Engineer: A glutamate set among hydrophobic side chains marks this site on Thf1 from Gloeothece citriformis, where it hydrogen-bonds to the backbone of a 63-residue minibinder.

Target sequence: MDKVRTVSDSKRDFYTKHTRPINSVYRRVVEELMVEMHLLSVNSDFQYDPVYALGVVTSFQRFMQGYRPDADKESIFNALCQSVGGDPQQYRQDAERMIESAKQLSAQQLLFNLESASDSSSGENQILQTLIGIANAPKYKYTRLFAIGIYTILAETDPEMLKNTEKREEVVKQIAKVLHLPEEKMQKDLDLYRSNLEKMDQLLTVIEEALQADRKKREQQKIMDN

Starting binder: QSTVEELMEEIVEYVKGMLGDPDDPEMFKKLRKVLRDMFSNNDHFLFPSFGSDDSDYDSDYFN

Analyst: That is target Glu32. Every structure and binding outcome we discuss is computed, not measured.

Engineer: Round one combines p.Ile11Trp, p.Lys30Thr, p.Val34Trp and p.Leu46Lys. The old residues meet target Val25, Glu209, Val206 and the Leu33/Phe63 pocket, respectively. What happens?

Analyst: A large predicted loss, with no reliable placement of the binder. Burying lysine in a greasy pocket is plausibly costly, but any swap could contribute.

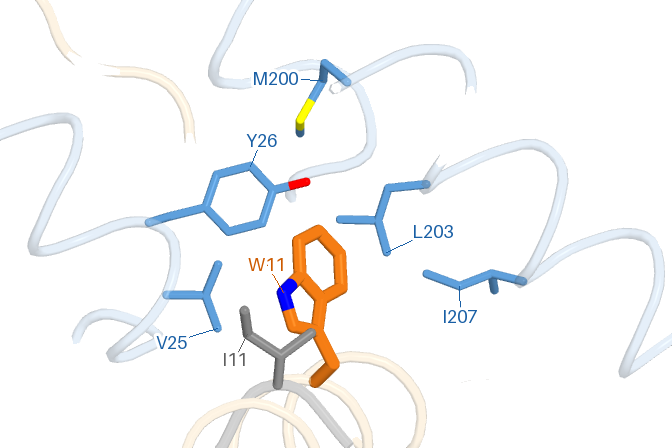
The p.Ile11Trp swap near target Val25 and Leu203, with the old side chain gray, the new orange and target residues blue. Only one of the repeated predictions is pictured each time, with dashes for its possible hydrogen bonds; a bond that most other predictions lack is treated as absent in the text.

Engineer: And p.Leu46Ile alone? Leucine fills that pocket, its backbone bonded to target Glu32 and Asn196.

Analyst: It ranks slightly better and becomes the running best. Isoleucine keeps those bonds and target Leu33 and Phe63, but leaves Ser59 and Tyr193. These contacts don't explain the gain.

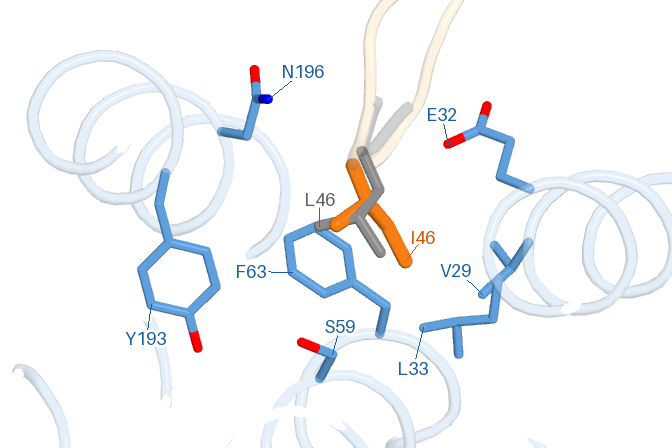
The p.Leu46Ile swap beside target Glu32, Leu33 and Phe63.

Engineer: What about p.Leu7Ile, in the first helix against target Arg28?

Analyst: The ranking hardly moves, so leucine stays. Isoleucine touches the same arginine.

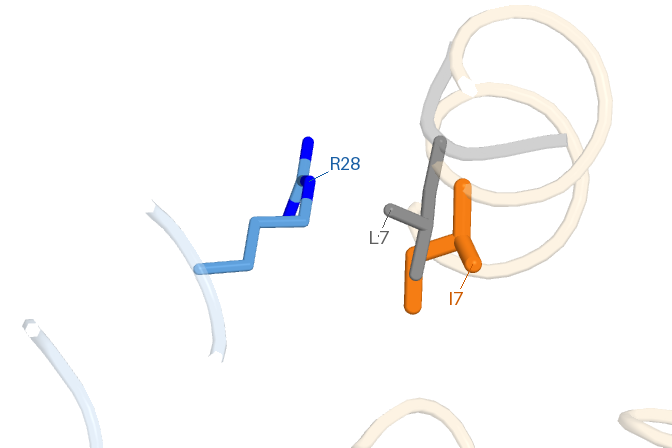
The p.Leu7Ile swap beside target Arg28.

Engineer: Next are p.Gly20Ser, p.Ile46Leu, p.Phe50Pro and p.Tyr61Phe. Glycine grazes target Arg218, isoleucine occupies the pocket, phenylalanine meets target Val35 and Leu39, and tyrosine meets target Val42.

Analyst: A predicted tie, and none is kept. Serine hydrogen-bonds to target Asp214 and Arg218, and binder Phe61 spreads onto target Leu39 and Leu40, without net benefit.

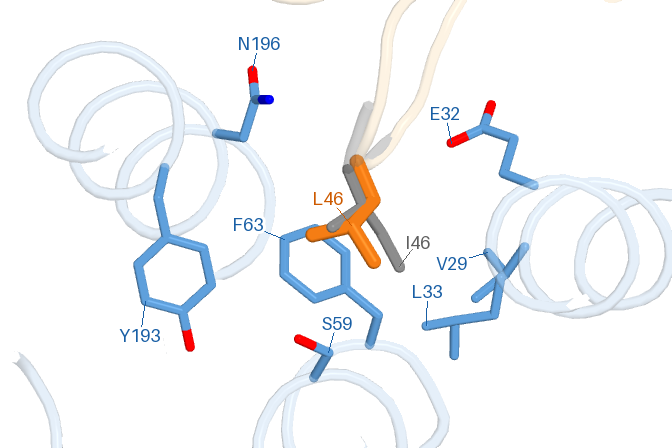
The p.Ile46Leu swap among target Leu33, Ser59, Phe63 and Tyr193.

Engineer: How about p.Met18Glu, p.Asn42Leu, p.His44Gln and p.Asp58Tyr? Methionine rests on target Ile207 and Leu211, asparagine brushes target Lys199, histidine bonds to target Asn196, and aspartate has no regular partner.

Analyst: The set ranks far worse and yields no trustworthy complex. Putting charge against methionine's hydrophobic patch is one possible cause.

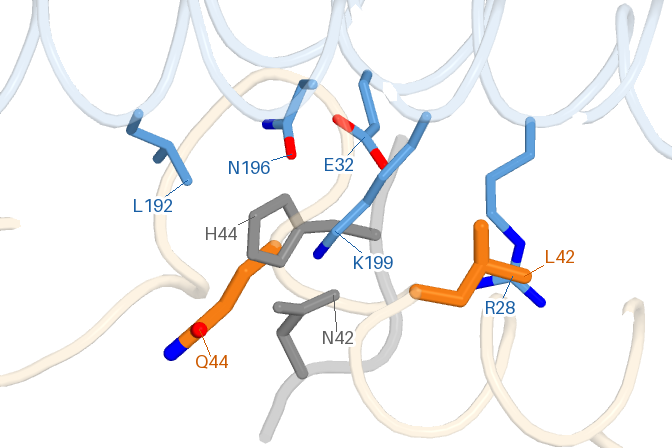
The p.His44Gln and p.Asn42Leu swaps near target Asn196 and Lys199.

Engineer: Now p.Ile11Phe, p.Val34Phe, p.Phe45Met and p.Asn63Tyr. On the target, isoleucine touches Val25 and Leu203, valine Val206, and phenylalanine Val29 and Met200, while asparagine skims Val4.

Analyst: This underperforms in silico and is dropped. The new rings reach more target surface, but binder Met45 loses target Met200. That spot may prefer a ring, though this round cannot isolate it.

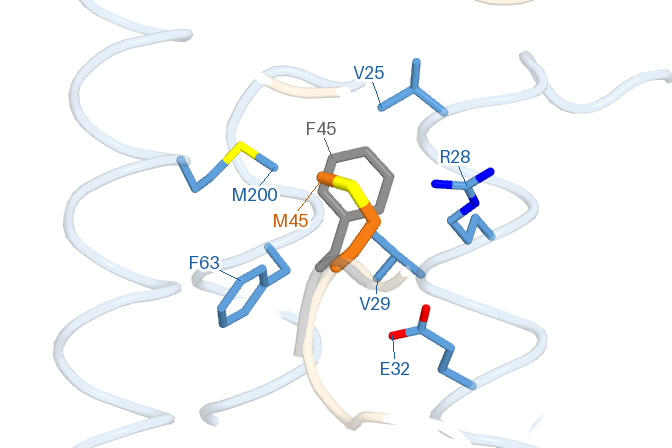
The p.Phe45Met swap near target Val29 and Met200.

Engineer: Does p.Tyr57Asn matter? This third-helix tyrosine lies against target Thr143 and Arg144, bonding to the latter's backbone.

Analyst: Predicted affinity is about unchanged, and tyrosine stays. Asparagine makes no lasting contact, suggesting the ring contributes little here.

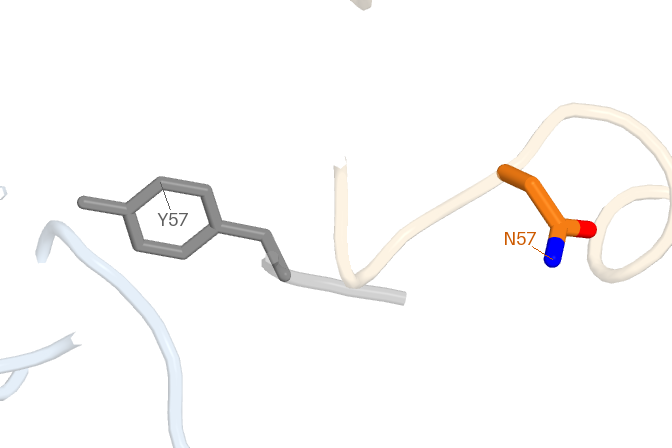
The p.Tyr57Asn swap, with the old binder overlaid on the new pose.

Engineer: Consider p.Ser2Glu, p.Tyr14Glu, p.Asp43Gly and p.Asp58Tyr. Of the old residues, only tyrosine consistently touches the target, at Asn23, Val25 and Tyr26.

Analyst: A large predicted gain makes this the running best, and the pose shifts. Binder Glu2 forms a salt bridge with target Arg27, Glu14 hydrogen-bonds to target Ser24, the Gly43 backbone bonds to target Arg28, and Tyr58 covers target Leu39. Acids probably suit this polar, arginine-bearing patch, but credit belongs to the whole set.

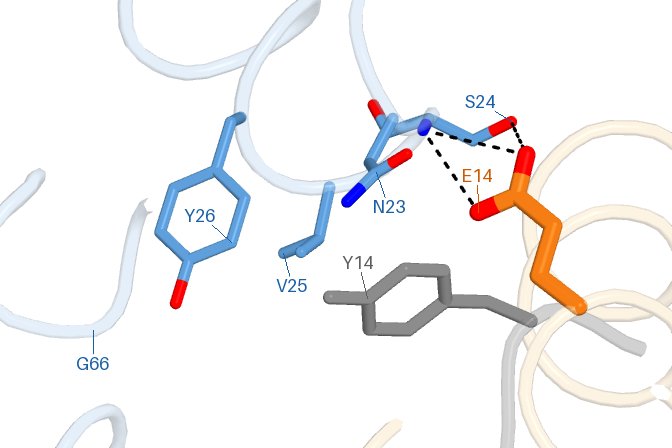
The p.Tyr14Glu swap beside target Asn23, Ser24 and Val25.

Engineer: What does p.Leu7Ile do in this background, where leucine touches target Ser24 and Arg28?

Analyst: It slightly outperforms the running best in silico and is carried forward. Isoleucine keeps only target Arg28, which now pairs with binder Glu2 and Glu10. The shifted pose may explain why a previously neutral swap helps.

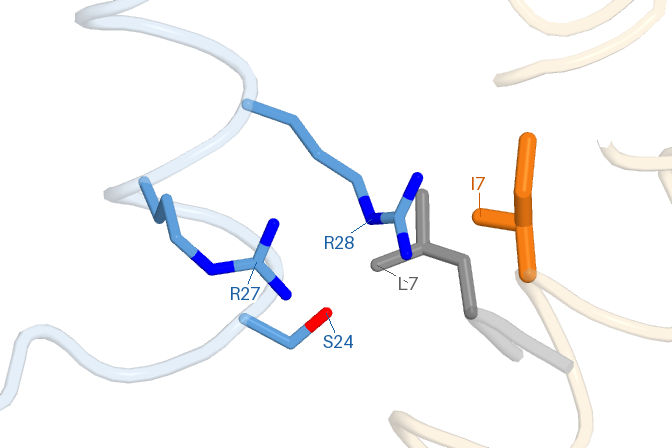
The p.Leu7Ile swap near target Ser24, Arg27 and Arg28.

Engineer: And p.Gly20Ser by itself? This loop glycine's backbone bonds to target Asp214.

Analyst: Predicted affinity is lower, so glycine stays. Serine adds bonds to target Asp214 and Arg218, but binder Glu2, Ile7 and Glu10 lose contacts with target Arg28. Those distant losses may outweigh the additions.

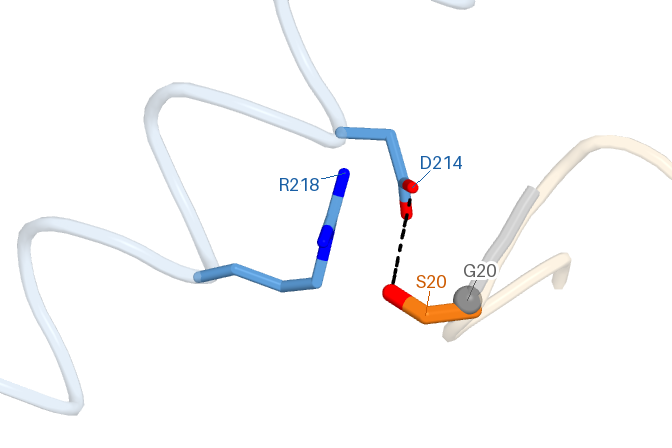
The p.Gly20Ser swap beside target Asp214 and Arg218.

Engineer: Suppose p.Gly20Ser comes with p.Met8Val, p.Met27Leu and p.Tyr61Leu. Binder Met8 lacks a stable partner, Met27 touches target Ala210, and Tyr61 touches target Leu39.

Analyst: It ranks about level and isn't adopted. The leucines keep those contacts and add target Glu209 and Val42, respectively, perhaps offsetting the serine.

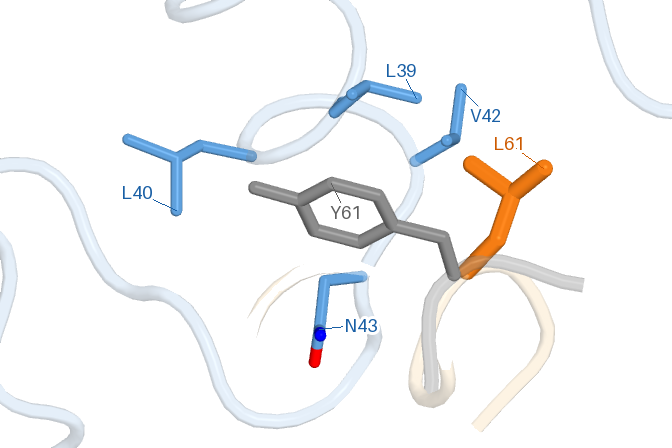
The p.Tyr61Leu swap near target Leu39 and Val42.

Engineer: Next, p.Asp24Gln, p.Leu35Phe, p.Phe45Arg and p.Phe47Gly. Aspartate grazes target Lys217 and leucine meets target Leu203. Binder Phe45 nestles against target Val29, Phe63 and Met200, and Phe47 against target Leu33 and Leu145.

Analyst: Together they are expected to reduce affinity sharply. The binder shifts, and both loop positions lose their hydrophobic packing and backbone bonds to target Glu32. Removing the rings is the likeliest cause, though not isolated.

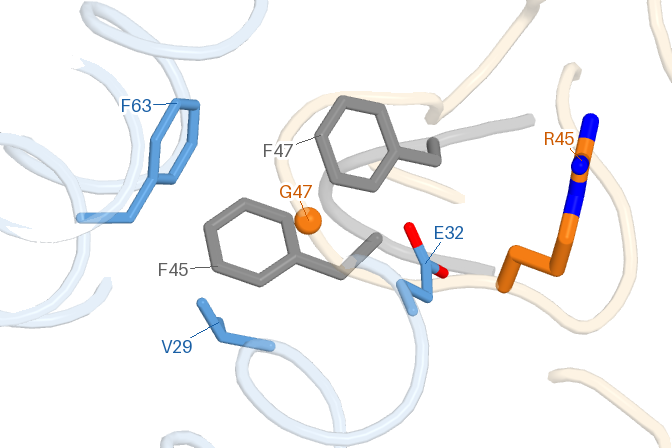
The p.Phe47Gly and p.Phe45Arg swaps near target Val29, Glu32 and Phe63, with the old binder overlaid on the new pose.

Engineer: What of p.Ile7Gln, p.Leu19Asn, p.Val34Thr and p.Asp37Val? On the target, isoleucine meets Arg28, leucine Ala210 and Leu211, valine Gln202 and Leu203, and aspartate Lys199.

Analyst: They rank far worse. Binder Asn19 leaves target Ala210, and neighbouring Gly20 and Asp21 lose their backbone bonds to target Asp214. Polar replacements probably suit this largely hydrophobic face poorly.

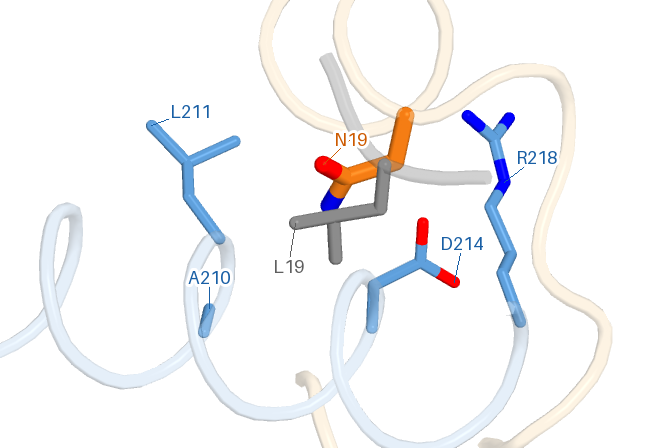
The p.Leu19Asn swap among target Ala210, Leu211 and Asp214.

Engineer: And p.Ile46Leu alone? Isoleucine currently contacts target Val29, Glu32, Leu33 and Phe63.

Analyst: No appreciable predicted change, so isoleucine remains. Leucine loses target Leu33 but keeps the backbone bonds. Either shape seems to fit.

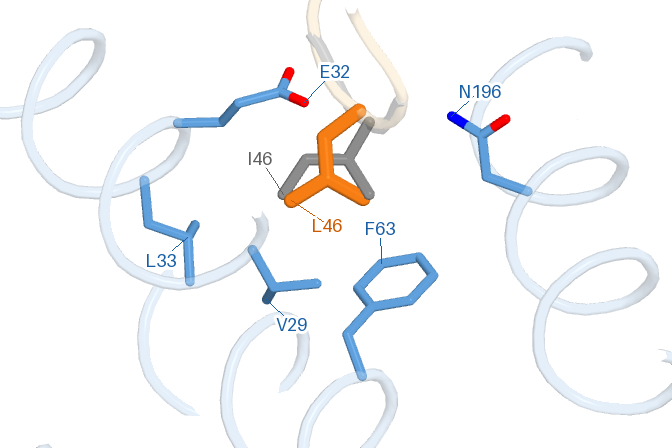
The p.Ile46Leu swap near target Val29, Glu32 and Phe63.

Engineer: How does p.Leu35Ile fare, in the second helix against target Leu203?

Analyst: It ties in silico and isn't kept. Isoleucine scarcely reaches that residue, suggesting this contact has some slack.

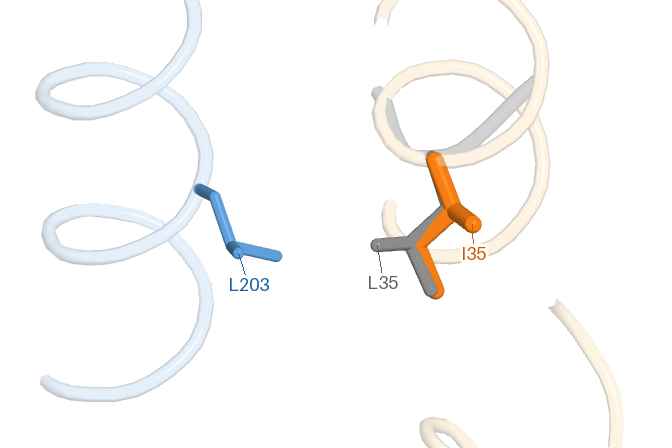
The p.Leu35Ile swap beside target Leu203.

Engineer: Then p.Glu10Trp? Glutamate touches target Ser24 and forms salt bridges with target Arg27 and Arg28.

Analyst: Predicted affinity is much lower. Tryptophan hydrogen-bonds to target Ser24 but cannot replace the salt bridges, and binder Glu2, Ile7 and Phe39 also lose target Arg28. Charge pairing here appears important.

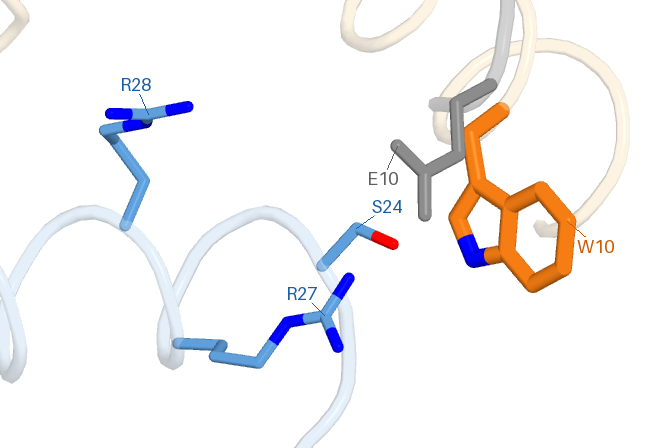
The p.Glu10Trp swap near target Ser24, Arg27 and Arg28.

Engineer: What about p.Asp54Glu, where the third-helix aspartate pairs with target Lys185?

Analyst: It ranks much the same, and aspartate stays. Glutamate instead pairs with target Lys141 and bonds to target Asn43, close to the like-charged target Asp45. The trade seems even.

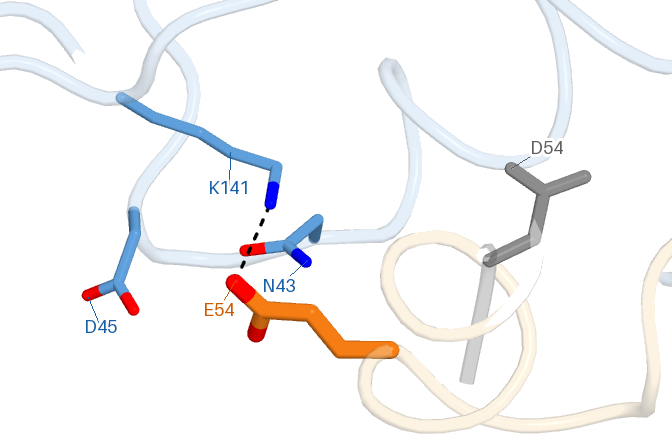
The p.Asp54Glu swap near target Asn43, Asp45 and Lys141, with the old binder overlaid on the new pose.

Engineer: Take p.Glu2Ser, p.Ile7Val, p.His44Asn and p.Ile46Leu. Binder Glu2 and Ile7 engage target Arg28, His44 brushes target Glu32, and Ile46 fills the pocket.

Analyst: That is a predicted loss. Binder Asn44 bonds to target Arg28, but Val7 hardly reaches it and its salt bridges from binder positions 2 and 10 vanish. Since p.Ile46Leu alone is neutral, the other swaps probably account for the drop.

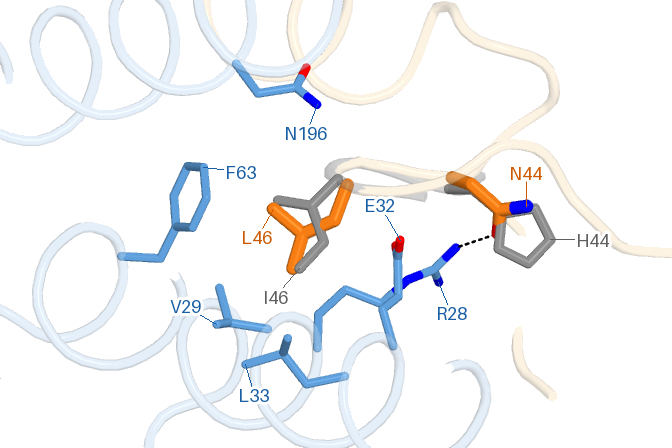
The p.Ile46Leu and p.His44Asn swaps near target Arg28, Glu32 and Asn196.

Engineer: Which design leads overall?

Analyst: The one from round nine, which ranks far better than the start and has a confidently predicted interface. It carries p.Ser2Glu, p.Leu7Ile, p.Tyr14Glu, p.Asp43Gly, p.Leu46Ile and p.Asp58Tyr.

Its sequence: QETVEEIMEEIVEEVKGMLGDPDDPEMFKKLRKVLRDMFSNNGHFIFPSFGSDDSDYYSDYFN

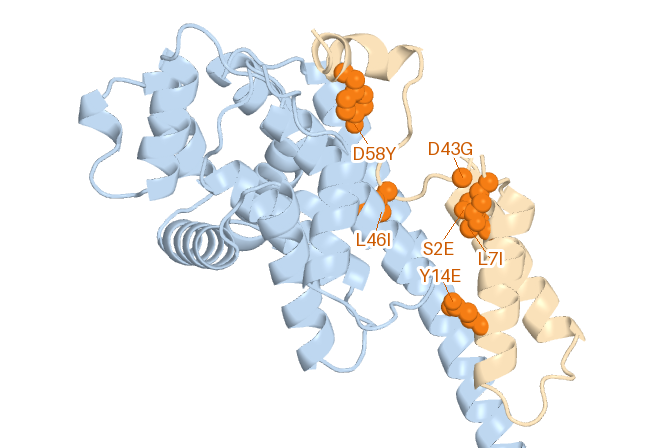
The whole final complex, with the target pale blue, the binder pale orange and side chains differing from the start as orange spheres.

Engineer: So what does this target want?

Analyst: The predictions favor a hydrophobic binder loop, with phenylalanines at 45 and 47 around isoleucine or leucine at 46, presenting its backbone to target Glu32 and Asn196. They favor acids facing target Ser24, Arg27 and Arg28: binder Glu10 most clearly, with Glu2 and Glu14 supported only in combinations. They also favor nonpolar binder residues at 18, 19 and 34 along the target helix from Leu203 to Leu211, and glycine at binder position 20.

Binder positions 35, 54 and 57 appear more forgiving. The changes to avoid, by these predictions, are putting charged or polar groups on the hydrophobic patches, stripping the loop's rings, and adding contacts at the expense of the salt bridges to target Arg28.